Minibinder variants against a DUF309 domain-containing protein

The target is a DUF309 domain-containing protein from unclassified Ignavibacteria.

Target sequence: MSDDRFDRGIQEFNGGRYFECHDLLEDLWHDTRGRDRLFLQGLIQVSVGFYHFLNCNYKGAASQFTRGLGKLDGYRPSYHGLELDRFTTEVVHWLAMAEEGLRGSVPAFDESGIPKLQPQVPHVSEQTGSVSR

Starting binder: MEDYEVEVDEEDGVYTLYLDEDNYARLYKIEEDFYMISVFFNDNIRLLKLRKDGEGVFDINLEGLDDEVIKLVLEVIRIALP

Predicted starting complex, target first:
Amino acid sequence: MSDDRFDRGIQEFNGGRYFECHDLLEDLWHDTRGRDRLFLQGLIQVSVGFYHFLNCNYKGAASQFTRGLGKLDGYRPSYHGLELDRFTTEVVHWLAMAEEGLRGSVPAFDESGIPKLQPQVPHVSEQTGSVSR
Amino acid sequence: MEDYEVEVDEEDGVYTLYLDEDNYARLYKIEEDFYMISVFFNDNIRLLKLRKDGEGVFDINLEGLDDEVIKLVLEVIRIALP
């Protein structure tokens, strides 16, 4: 994806500005066709999920996380240079916390624990071992 | 087991089927032929995909689930997708 709105949206997400990420990616989504549309919707929904979570709207967070995870599942382990396996696994943990909030337990969390959208790490031939990063 | 409590959020189109307050399943419509089910059972969360195959039949992977979880999942599907 070569559109500046994508990179800027990822930067906003990683900067903790989840509503701003949603705005940028939704604007991009309106101009997007094909397979990328569902991917963008998935990212948008996860971002909105974190926005709701941080505003103590645990019902909205749970709904958006679940829907977003459903859309992103088909793009694992990575898509458009983003690592998605670890990212989506971490979002499931935040979904679990949103459900705790719905059951009447105030979630204990650290905002620094919210996962970042990170570049896919290149794989190295298994015959020579692995290289992290 | 015999008395599932059903909650329907008509605005979001979400069905929740409770065994009790800590053990339940939610069914979410993702696309016309694709649903997600979240299951909370014994302090664990599980996400399941329910998707129509090329024959128009819904398919779901229930491997590794306890019998009670399977019953809960099948019942929420039955109620939401009659």

Every structure and binding outcome here comes from computation, not from experiment.

1. E21D, F34E and F40E together greatly reduce predicted binding relative to the starting binder, which remains the template, or best design so far. The variant has no reliable pose. In the template, F34 rests on target G70 and F40 on target E99, while loop residue E21 only grazes target R103. Two aromatic surfaces become charged, and E40 may repel the target glutamate.

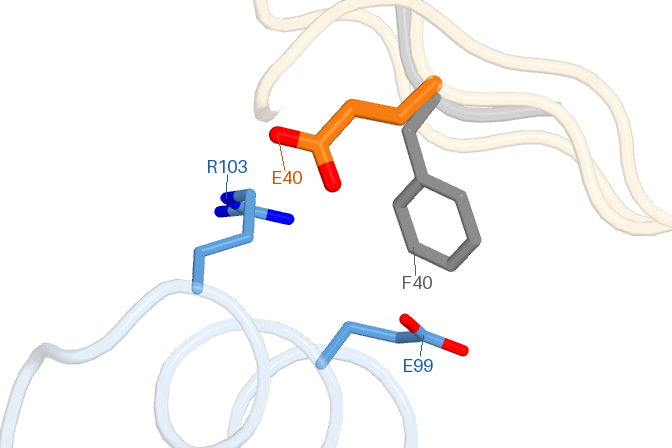
F40E near target E99 and R103, overlaid on the template's pose, with the old side chain gray, the new one orange and target residues blue. Dashes in these pictures mark polar contacts in a single prediction; only those that persist from model to model count as bonds in the text.

2. With L47F and K49T, both on strand 5, predicted affinity falls sharply. L47 packs against target L69 and L95, and K49 forms a salt bridge with target D73. Phenylalanine may crowd the leucines, and threonine cannot supply the charge, but no dependable pose emerges to test either idea.

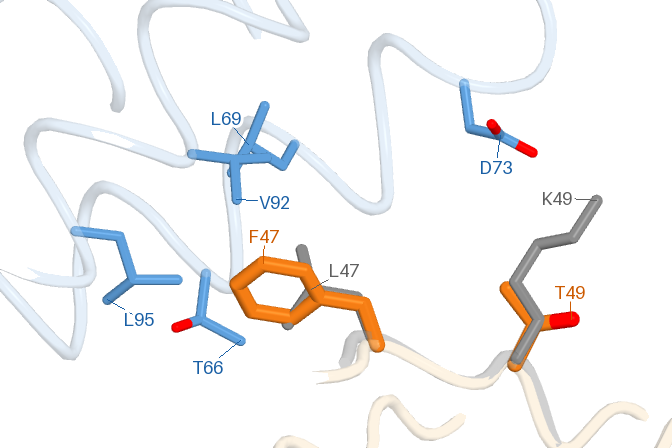
L47F and K49T overlaid on the template's pose, with target T66, L69, D73, V92 and L95.

3. E31Y improves predicted binding, and the variant becomes the template. The strand 3 glutamate only brushes target L38, whereas tyrosine packs against it, and neighboring binder I30 gains contact with target G70. An aromatic ring plausibly suits a leucine surface better than a carboxylate does.

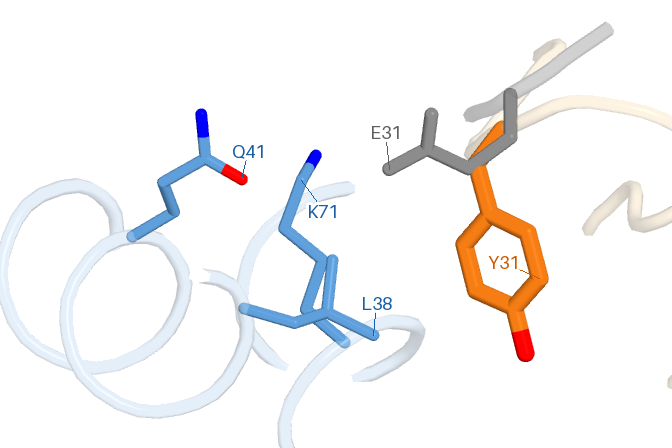
E31Y with target L38, Q41 and K71.

4. Combining Y28R, F34Y and E55K lowers predicted affinity steeply. The template's Y28 lies across target S63, T66 and R67, F34 covers target G70, and loop residue E55 has no lasting contact. Arginine at 28 could repel target R67, although the variant's placement is too uncertain to confirm this.

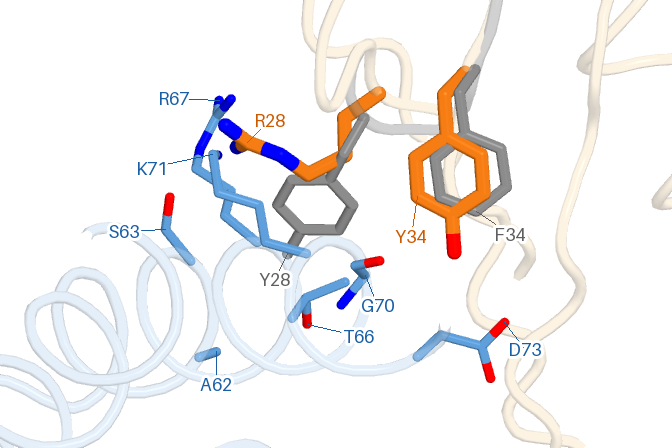
Y28R and F34Y overlaid on the template's pose, with target A62, S63, T66, R67, G70, K71 and D73.

5. Predicted binding is much reduced by R26Q with K29L, on strand 3, and no convincing pose remains. R26 forms a salt bridge with target E99, which neutral glutamine cannot reproduce. K29 hydrogen-bonds to target R67 through the backbone, so lost charge pairing at 26 seems the likelier cause.

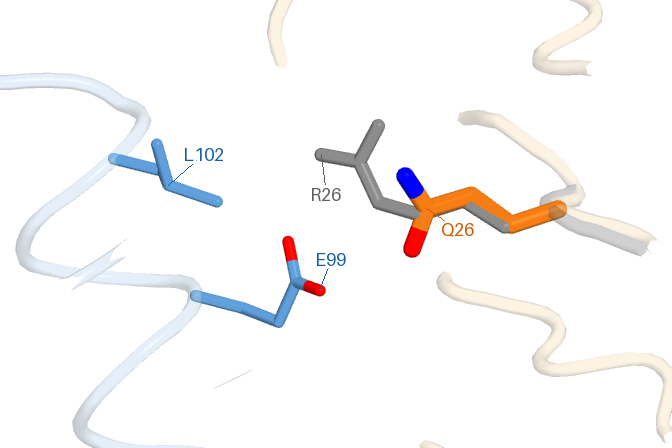
R26Q overlaid on the template's pose, with target E99 and L102.

6. F34L alone causes a large fall in predicted affinity. The strand 4 phenylalanine packs against target G70, which leucine scarcely reaches. Glycine leaves a flat patch on a helix, and a broad ring probably covers it better than a smaller, branched side chain.

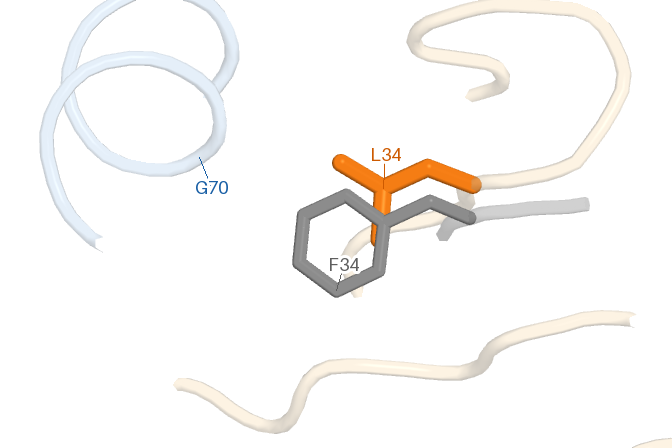
F34L with target G70.

7. Y28I also greatly reduces predicted binding. Isoleucine keeps the contacts with target T66 and R67 but loses the one with S63. Hydrophobicity alone appears insufficient here, and the reach and flat face of tyrosine seem to matter.

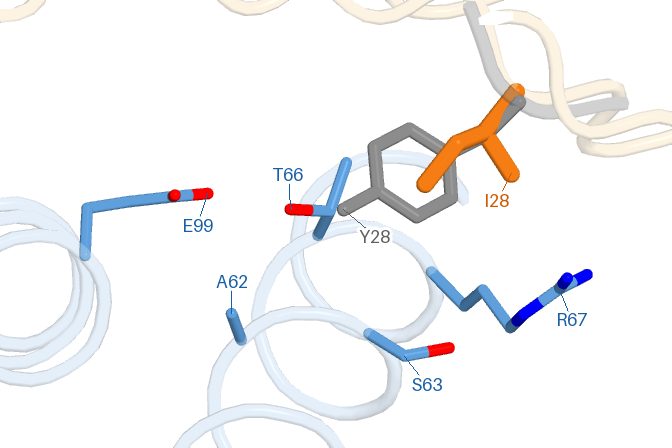
Y28I with target A62, S63, T66, R67 and E99.

8. For Y24W with I30E, predicted affinity drops far below the template's. Y24 packs against and hydrogen-bonds to target E99 and R103, while I30 sits on target R67, G70 and K71. Tryptophan lacks the hydroxyl, and glutamate puts charge into a packing site. Either could matter, and the variant cannot be confidently placed.

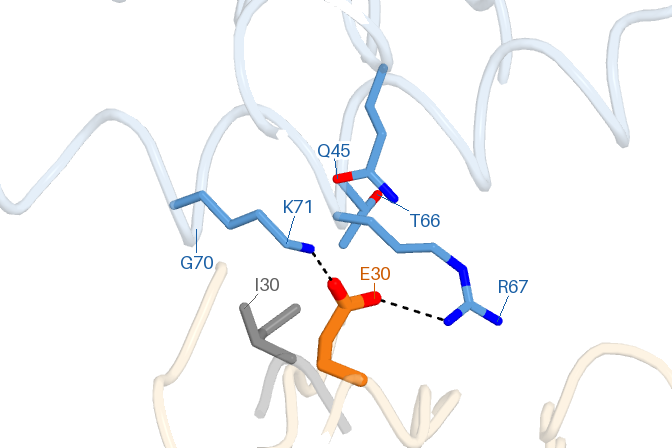
I30E with target Q45, T66, R67, G70 and K71.

9. D9G, K29P and Y31E leave predicted binding greatly reduced. Glycine removes the strand 1 salt bridge to target K59, while proline preserves the backbone hydrogen bond to target R67. The restored E31 still packs on target L38, but binder I30 loses target G70. Undoing E31Y probably contributes, though no replacement is isolated.

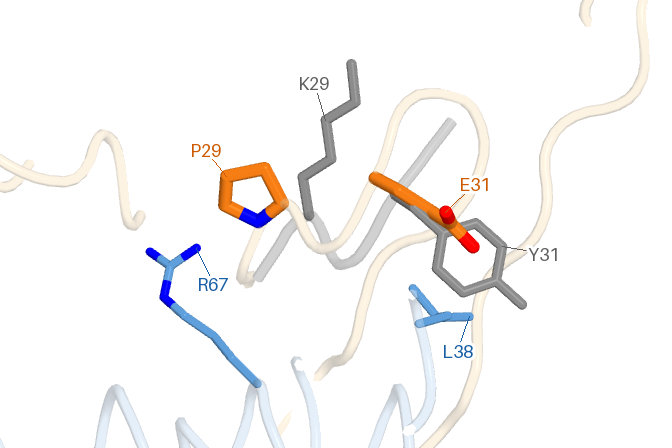
K29P and Y31E with target L38 and R67.

10. D12E leaves predicted binding essentially unchanged, and the template stays. The longer loop side chain keeps the backbone hydrogen bond to target R67 and adds a salt bridge to it, plus a hydrogen bond to target S63. These bring no evident gain, perhaps because exposed polar groups already interact well with water.

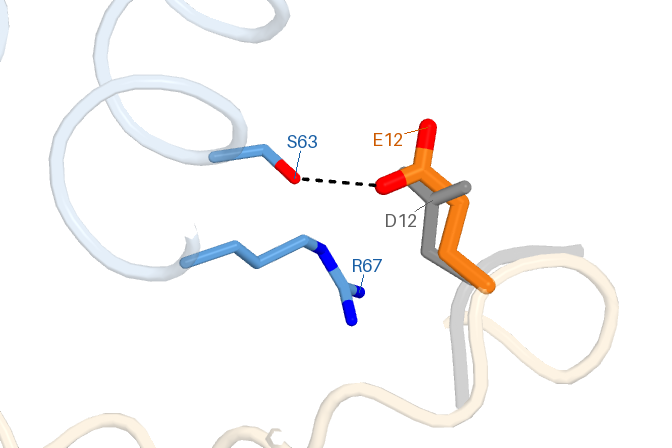
D12E with target S63 and R67.

11. Predicted affinity falls heavily with D22F, I30Y and I45Y. In the template, loop residue D22 pairs with target R103, I30 contacts target R67, G70 and K71, and I45 packs on target L95 and A96. No trustworthy pose results, possibly because the rings overfill sites suited to isoleucine.

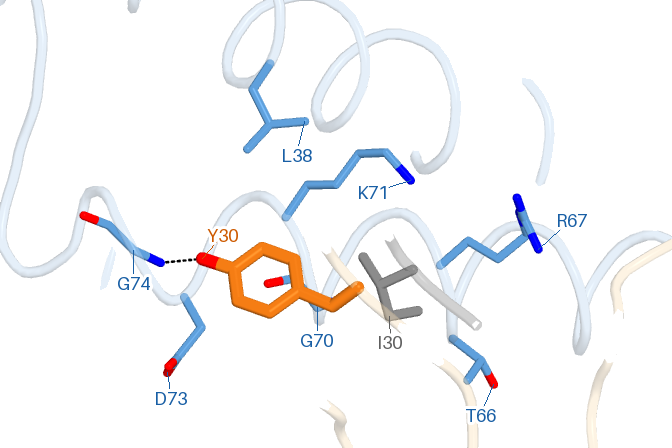
I30Y with target L38, T66, R67, G70, K71, D73 and G74.

12. R26E with K49H sharply reduces predicted binding, again without a credible pose. R26 and K49 form salt bridges with target E99 and D73, respectively. Glutamate reverses the first charge, and histidine is mostly neutral. Any relief of repulsion between K49 and nearby target R76 appears not to compensate.

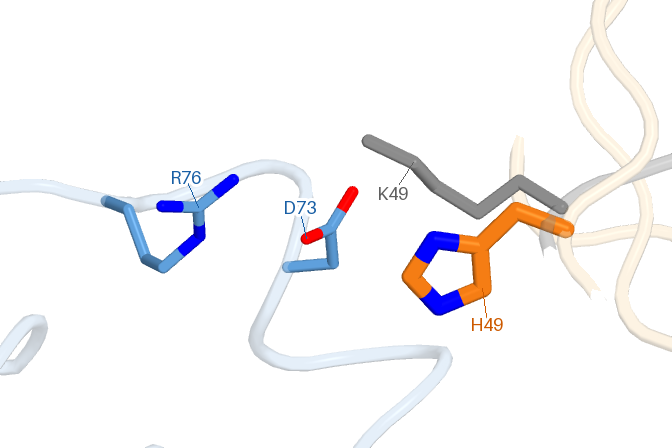
K49H with target D73 and R76.

13. Y24P, F40A and K49A reduce predicted binding. The binder adopts a different pose, in which P24 makes a backbone hydrogen bond to target R103, A40 only skims that residue, and A49 has no persistent partner. The lost contacts with target E99 and D73 may explain the fall, though the shift obscures individual effects.

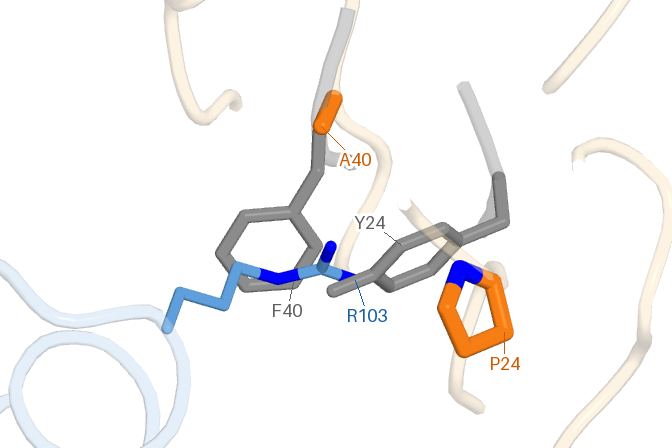
Y24P and F40A with target R103, the template overlaid on the variant's pose.

14. With S38V, F40V and I45V, predicted affinity rises, giving a new template. On strand 4, binder V38 packs on target T66 and E99, where serine had no stable contact, and V40 adds target R103 to its E99 contact. V45 keeps target A96 and trades L95 for E99. Valine favors strands, and the three may fit the helical surface more evenly as a group. The gain comes although binder D9 loses its salt bridge, K29 loses its backbone hydrogen bond, and D22 now packs on target R103 instead of pairing with it.

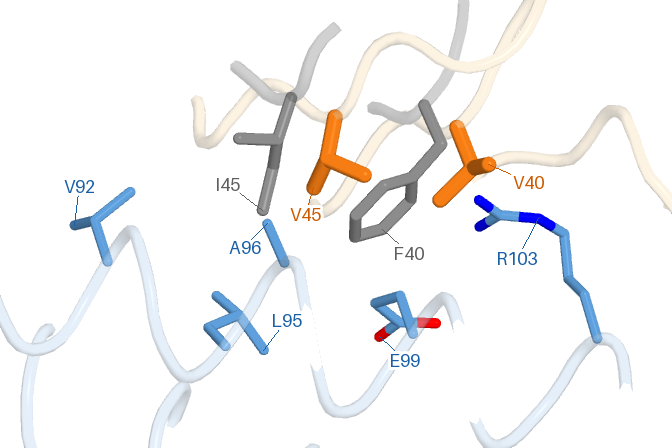
I45V and F40V with target V92, L95, A96, E99 and R103.

15. V14S and K29P improve predicted binding, and both enter the template. V14, on strand 2, loses a marginal contact with target R67, while position 29 grazes it before and after. These contacts do not explain the gain, which may be indirect: binder D9 regains target K59, and D12 now hydrogen-bonds to target S63 and packs on R67.

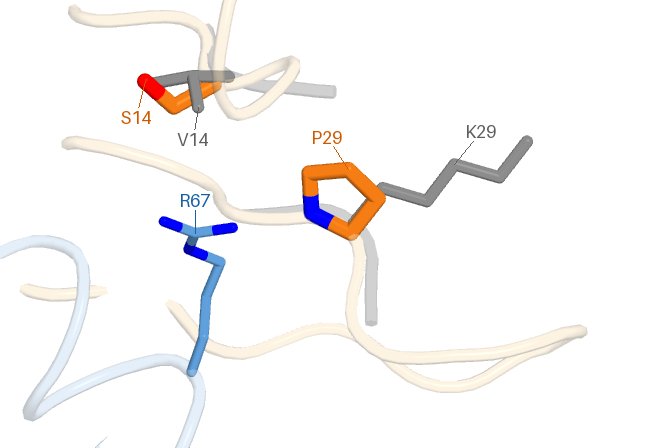
K29P and V14S with target R67.

16. Predicted binding is about the same after D22K, V45L and D53K, so the template is retained. K22 packs on target R103 as aspartate did, and position 53 remains out of contact. L45 reaches target L95 as well as A96 and E99, but binder L47 loses target L69, so the packing changes may cancel.

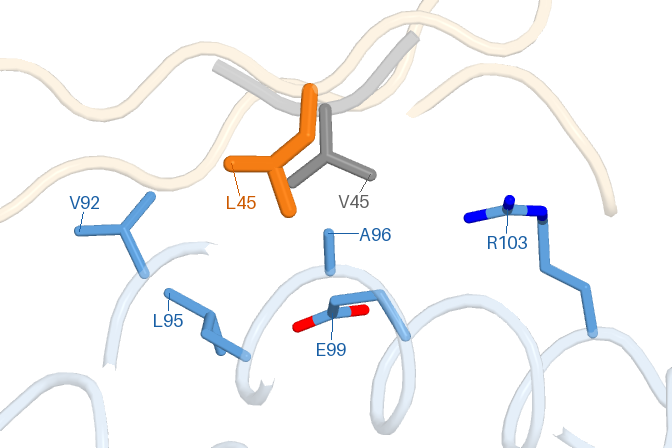
V45L with target V92, L95, A96, E99 and R103.

The best design is variant 15, carrying V14S, K29P, E31Y, S38V, F40V and I45V. Its modelled interface is confident, and its predicted binding is greatly improved over the start.

Final binder: MEDYEVEVDEEDGSYTLYLDEDNYARLYPIYEDFYMIVVVFNDNVRLLKLRKDGEGVFDINLEGLDDEVIKLVLEVIRIALP

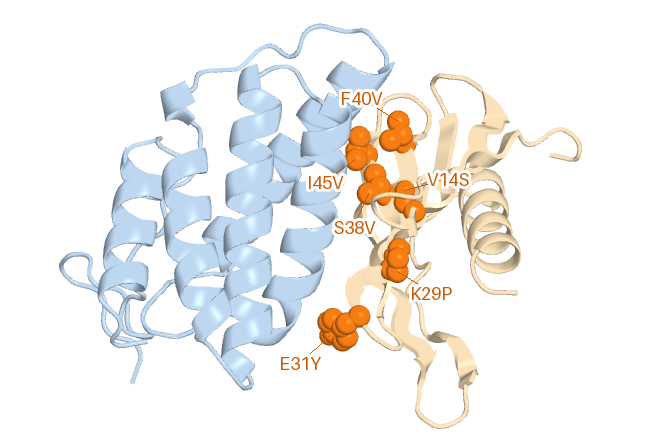
The final complex, with the target pale blue, the binder pale orange and side chains that differ from the start as orange spheres.

The predictions favor a binder that lays a sheet across the target's helices. Single replacements give the clearest evidence, supporting aromatic rings at three positions: Y28 over target S63, T66 and R67, F34 over target G70, and Y31 against target L38. Grouped replacements suggest modest aliphatic side chains elsewhere: I30 near target G70, valines at 38, 40 and 45 around target E99, and L47 on target L69 and L95.

The favored designs also keep Y24 hydrogen-bonded to target E99, R26 paired with that glutamate, and K49 paired with target D73, which R51 also engages in the final model. Binder positions 12 and 22 appear more tolerant. The predictions disfavor replacing Y28 or F34 with the aliphatic residues tried and, less directly, adding charge or bulk at the packing sites or removing the positive charges at 26 and 49.